Designing a nanobody against ferrous iron transport protein A

Target, bacterial ferrous iron transport protein A: MGDGLRSGDGLRSLAVGERASVIGFKEGTKHYRQKLLAMGLTPGAEITVVRVAPLGDPVEIKVRGFSLSLRKDEADALKIERLAP

Starting nanobody, numbered sequentially along the chain: DVQLVESGGGLVQPGGSLRLSCAASGRTSSIYSMGWFRQAPGKEREFVVAINWRGETFDAVSLEGRFTISRDNAKNTVYLQINSLRPEDTAVYYCASLVREPYSSTGGYTFDLYWGQGTLVTVSS

All structures here are computer models, and every binding outcome is a prediction drawn from them rather than a measurement.

1. The first variant makes the binder replacements T57→I, F58→L, Y103→H and D112→T. F58 in CDR2 rests on target G40, T42 and R64, Y103 packs against and hydrogen-bonds to target R71, D112 grazes target K35, and T57 has no lasting contact. Predicted affinity falls. L58 loses T42 and H103 keeps only the hydrogen bond, so the smaller side chains may cover too little surface.

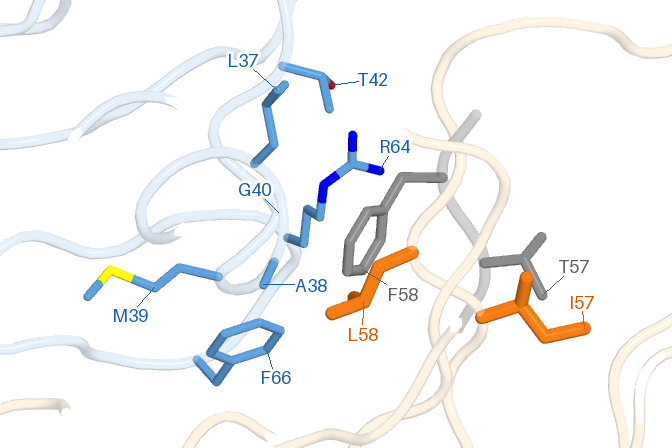
F58→L and T57→I near target G40, T42 and R64, with old side chains gray, new ones orange and target residues blue. Throughout, dashed lines are the polar contacts of just the one model drawn; some don't hold up in repeat predictions, and the text doesn't count them.

2. L98→I and Y109→T both alter CDR3. L98 lies against the target helix at K35, A38 and M39, while Y109 brushes target S69. Predicted binding is improved, and this becomes the working design. Both positions keep their partners, and binder F37 now reaches target A38. Isoleucine's earlier branching may suit the helix, though the contacts do not single out either replacement.

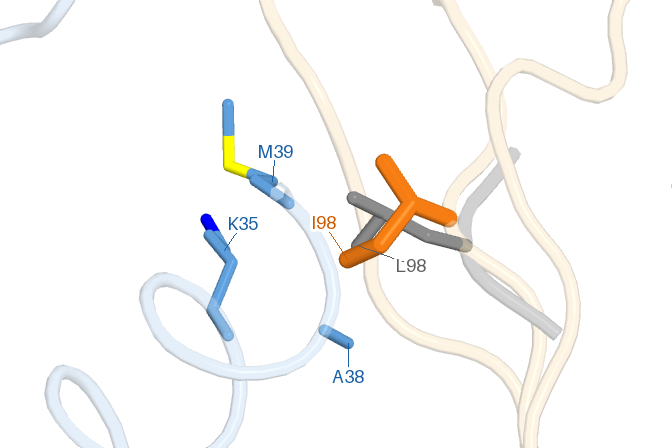
L98→I beside target K35, A38 and M39.

3. Next come N52→V, F58→Y, T106→S and T109→I. F58 now touches target M39, G40 and R64, while N52, T106 and T109 skim target F66, R71 and S69, respectively. Predicted binding is essentially unchanged, so the working design stays. V52 settles against F66, but Y58 leaves M39 and binder R54 loses a hydrogen bond to the target R64 backbone. Gains and losses may cancel.

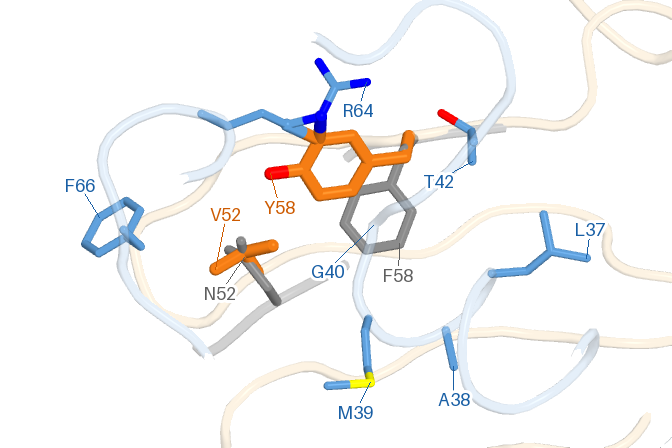
F58→Y and N52→V near target M39, G40, R64 and F66.

4. F58→D is paired with F111→Y. F58 covers target M39, G40 and R64; F111 in CDR3 packs against target M39 and L68 and hydrogen-bonds through its backbone to target K35. The pair is expected to enhance affinity and is carried forward. D58 trades some packing for a salt bridge with positively charged R64, Y111 keeps the old contacts, and binder A50 meets target A38. The charge pairing is a plausible benefit, but the tyrosine could also be responsible.

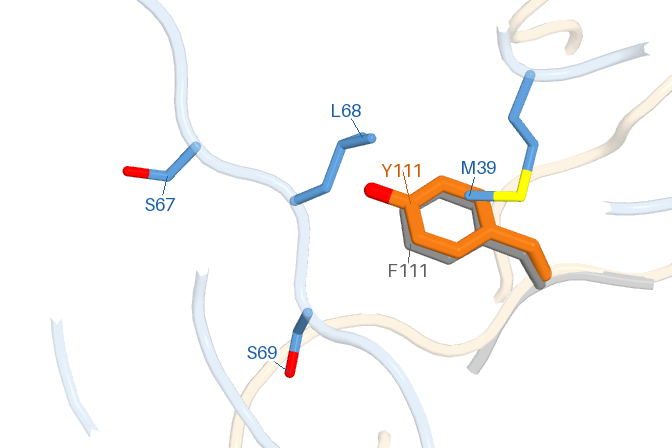
F111→Y near target M39, S67, L68 and S69.

5. This variant combines Y32→F and S33→P in CDR1 with R54→P and E56→I in CDR2. Y32 lies on target M39, F66 and L68, and R54 on F66. Y32, S33 and R54 hydrogen-bond to the target backbone at M39, A38 and R64, respectively, and E56 forms a salt bridge with R64. Predicted affinity falls sharply. Of the new residues only P33 holds a contact, with M39, and binder D58 loses its salt bridge. Removing so many polar anchors probably loosens both loops.

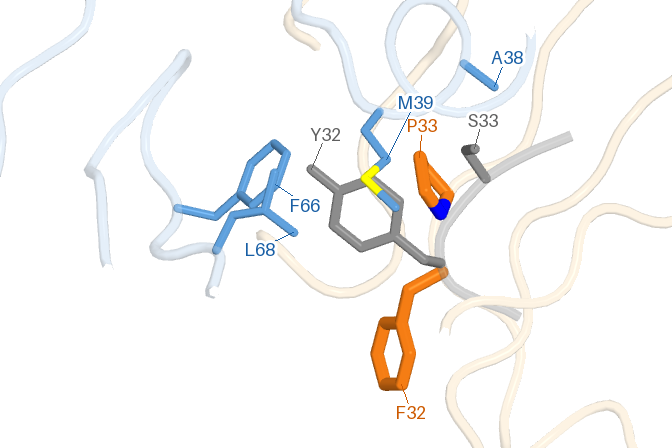
Y32→F and S33→P near target A38, M39, F66 and L68.

6. The replacements are Y32→N, A50→V, G108→A and Y111→W. Y32 and Y111 share target M39 and L68, A50 touches target A38, and G108 has no regular partner. The variant ranks far worse. W111 extends to target F66, V50 stays on A38 and A108 grazes target P58, but N32 retains only F66 and binder R54 loses its hold. Asparagine likely cannot cover the hydrophobic patch as tyrosine does.

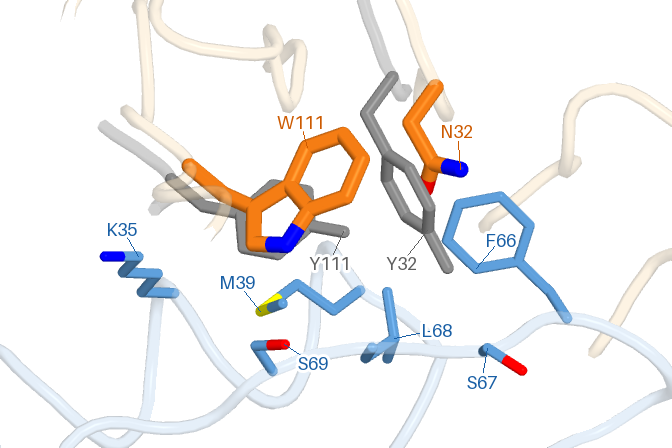
Y111→W and Y32→N near target K35, M39, F66 and L68.

7. W53→S and R54→N change neighbors in CDR2. W53 makes no sustained contact, whereas R54 lies along target F66 and bonds to the target R64 backbone. Predicted binding is greatly reduced. N54 only skims F66, suggesting that arginine's reach matters, although W53 might also support the loop's shape.

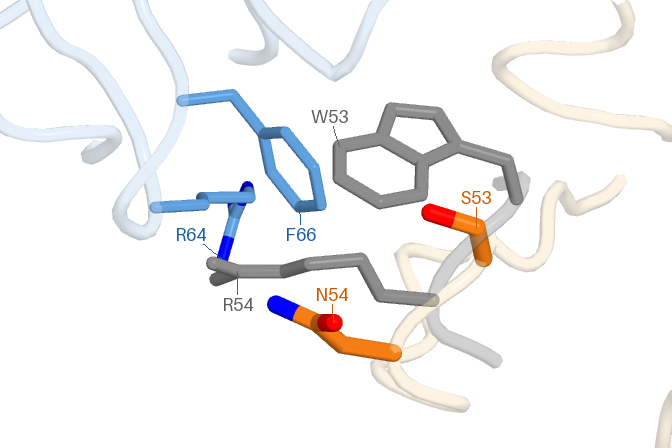
R54→N and W53→S near target R64 and F66.

8. Here Y32→D, R54→A, T106→V and L113→R are combined. Y32 and R54 flank target F66, T106 brushes target P58, and L113 rests on target Q34. The set is predicted to impair binding severely. The model cannot place this binder reliably, so its contacts are unknown. Putting a charge by the hydrophobic patch while truncating R54 is a plausible cause.

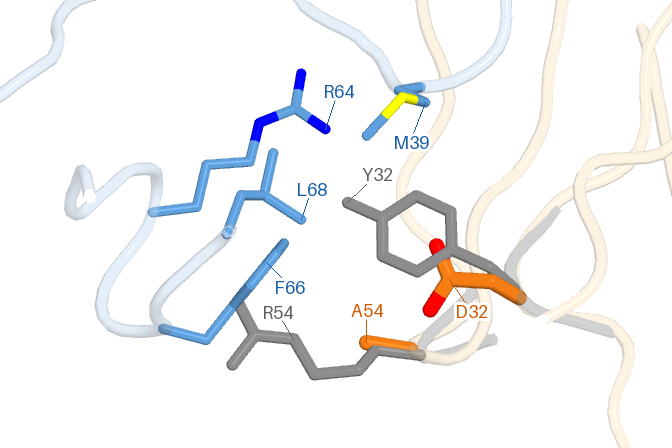
Y32→D and R54→A near target M39, R64, F66 and L68, with the variant overlaid on the earlier design's pose.

9. I98→Q and G108→F return to CDR3, where I98 packs against target K35, A38 and M39 and G108 has no stable contact. Predicted affinity drops steeply. F108 spreads over target R51, A53, P58 and nearby residues, and Q98 bonds to the K35 backbone, yet binder Y32 and R54 lose their hydrogen bonds. The bulky ring may displace the binder, or glutamine may suit the nonpolar site poorly. Added contacts need not mean a better fit.

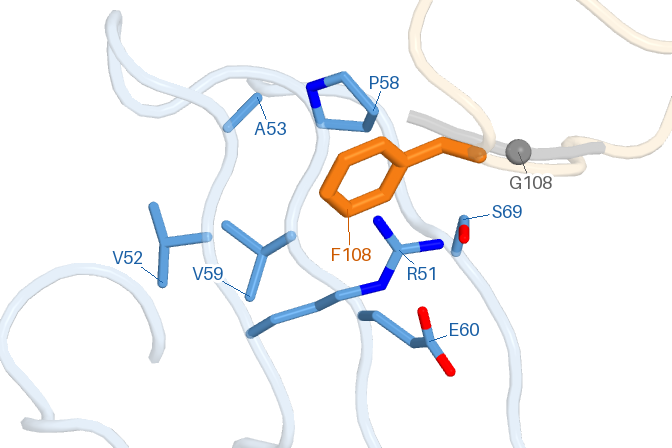
G108→F against target R51, V52, A53, P58, E60 and S69.

10. S33→Y accompanies R54→K. S33 hydrogen-bonds to the target A38 backbone, and R54 engages target R64 and F66. This variant ranks much worse, and no dependable binding arrangement emerges. Tyrosine may be too large for the serine's place, and lysine keeps arginine's charge but lacks its flat, hydrogen-bonding end group.

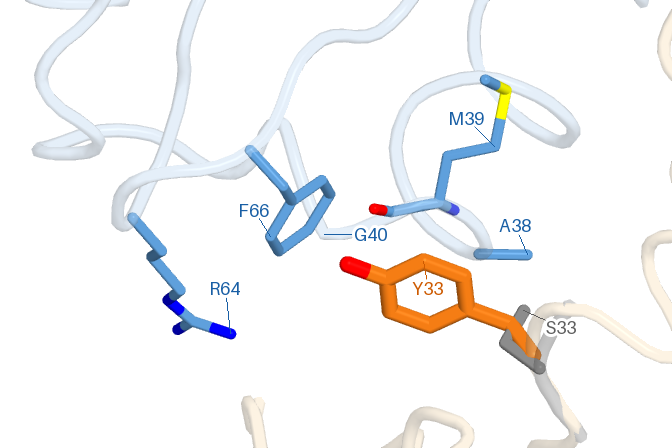
S33→Y near target A38, M39 and F66, with the variant overlaid on the earlier design's pose.

11. The reversion D58→F joins S105→Y, T106→N and T109→H. D58 touches target G40 and pairs with target R64, S105 has no steady partner, and T106 and T109 graze target P58 and S69. Predicted affinity rises, giving a new working design. F58 regains target M39, and Y105 packs against target D57 and R71. N106 bonds to the D57 backbone, the backbones of N106 and binder G107 bond to target R51, and H109 remains peripheral. This added CDR3 foothold probably contributes, and the salt bridge at 58 appears dispensable.

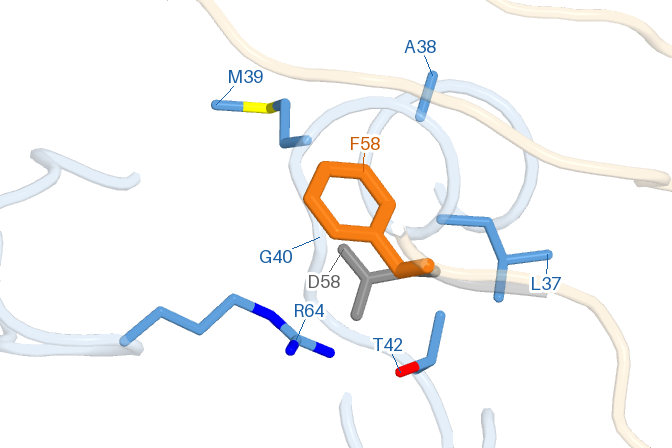
D58→F near target M39, G40 and R64.

12. S33→L and N106→K replace residues that hydrogen-bond to the target, S33 at A38 and N106 at R51 and D57. Predicted binding is reduced. L33 packs against target M39 and F66, and K106 against target P58, but those bonds vanish. Binder Y32 leaves M39 and binder Y105 loses its partners, suggesting that the larger side chains unsettle their neighbors.

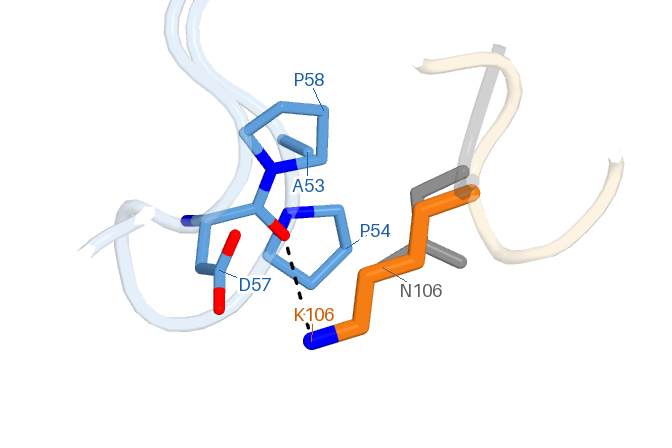
N106→K near target A53, P54, D57 and P58.

13. N52→D comes with the reversion Y111→F. N52 lightly touches target F66, while Y111 engages target K35, M39 and L68. Together they are expected to reduce affinity. D52 has no lasting contact, both F111 and binder Y32 lose L68, and binder G107 releases target R51. With variant 4, this hints that tyrosine is preferred at 111, though neither comparison isolates it.

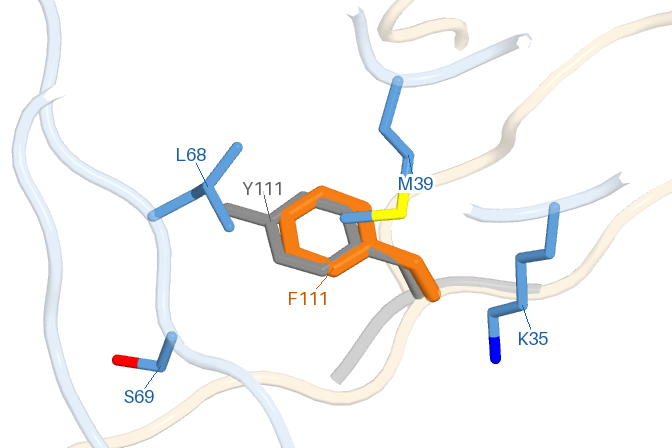
Y111→F near target K35, M39 and L68.

14. E56→L and F58→L both sit in CDR2. E56 now only grazes target R64 and F66, and F58 covers target M39, G40 and R64. The variant ranks worse. L56 packs against R64 and F66, but L58 misses M39, and binder Y105 and G107 lose their target contacts. As in variant 1, leucine seems an incomplete substitute for the ring; the distant CDR3 losses have no obvious explanation.

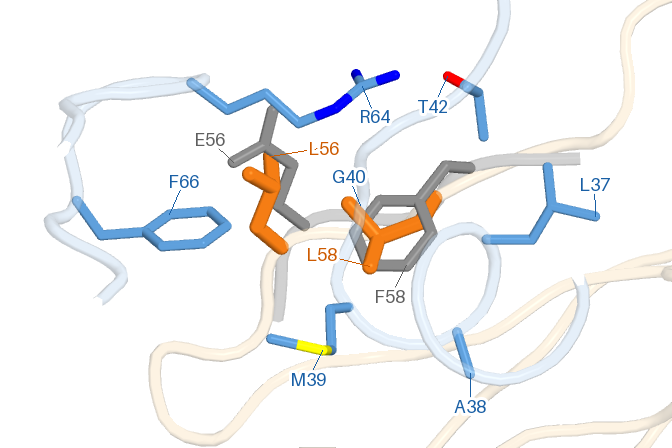
F58→L and E56→L near target M39, G40, R64 and F66.

15. The next set is S33→A, Y105→L, G107→D and T110→P. S33 bonds to target A38, Y105 rests on target D57 and R71, G107 bonds to target R51, and T110 brushes R71. Predicted affinity falls a long way. A33 lacks the bonding hydroxyl, L105 disengages, the D107 backbone bonds to R71 instead, and P110 grazes target S69. Binder N106 also loses its hydrogen bonds. Removing a flexible glycine and adding a rigid proline may reshape CDR3.

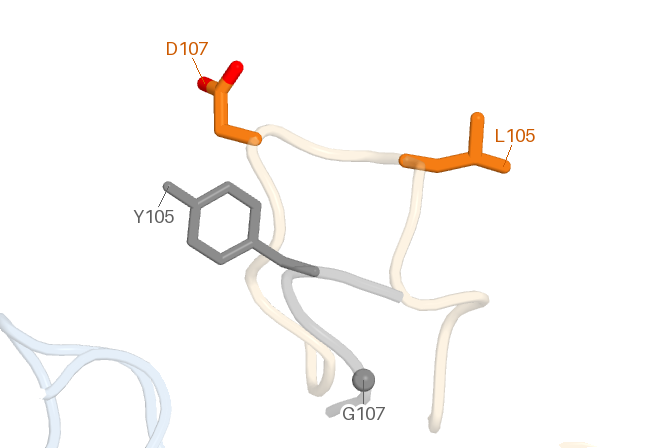
G107→D and Y105→L, with the old binder overlaid on the new pose and no target residue near enough to draw.

16. F58→N and Y105→S remove the rings lying on target M39, G40 and R64 and on target D57 and R71, respectively. They are predicted to impair binding. N58 bonds to the target L37 backbone and touches target G40 and T42, but has neither phenylalanine's coverage nor aspartate's charge. S105 makes no steady contact, and binder N106 and G107 lose their bonds, so Y105 may brace this stretch of loop.

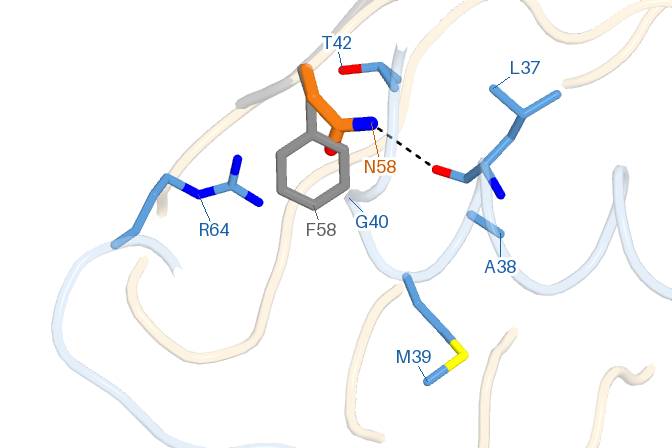
F58→N near target L37, G40, T42 and R64.

The best design overall is variant 11, which carries L98→I, S105→Y, T106→N, Y109→H and F111→Y relative to the start. Its predicted binding is greatly improved over the starting nanobody, and its interface is modeled with confidence.

Final sequence: DVQLVESGGGLVQPGGSLRLSCAASGRTSSIYSMGWFRQAPGKEREFVVAINWRGETFDAVSLEGRFTISRDNAKNTVYLQINSLRPEDTAVYYCASIVREPYSYNGGHTYDLYWGQGTLVTVSS

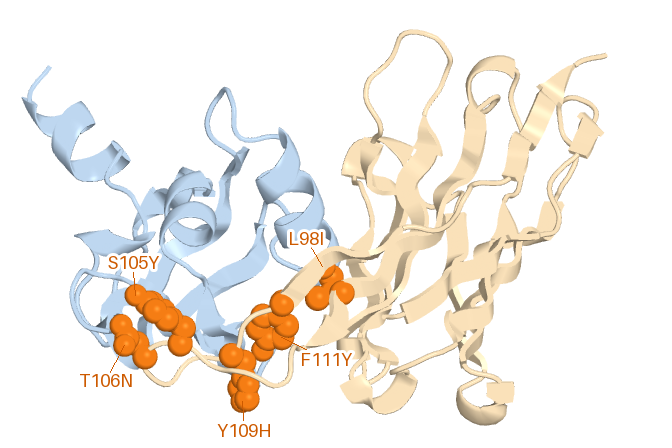
The final complex, with the target pale blue, the binder pale orange and side chains that differ from the start as orange spheres.

The predictions favor a binder that covers the target helix around A38 and M39 and the adjoining F66 and L68. On the binder, this means tyrosines at 32 and 111, a branched hydrophobic residue at 98, a small hydrogen-bonding serine at 33, and arginine at 54 against target F66. Position 58 accepts an aromatic ring or an aspartate that pairs with target R64. Binder Y105, N106 and G107 add an aromatic face and backbone hydrogen bonds around target R51, D57 and R71. Framework F37, E44, F47 and W115, never varied, line the target helix from K30 to A38.

The predictions disfavor replacing binder Y32, S33 or R54, putting leucine or asparagine at 58, disturbing 105 to 107, or enlarging G108. Because replacements always come in groups, these preferences are inferences, strongest where several different variants agree.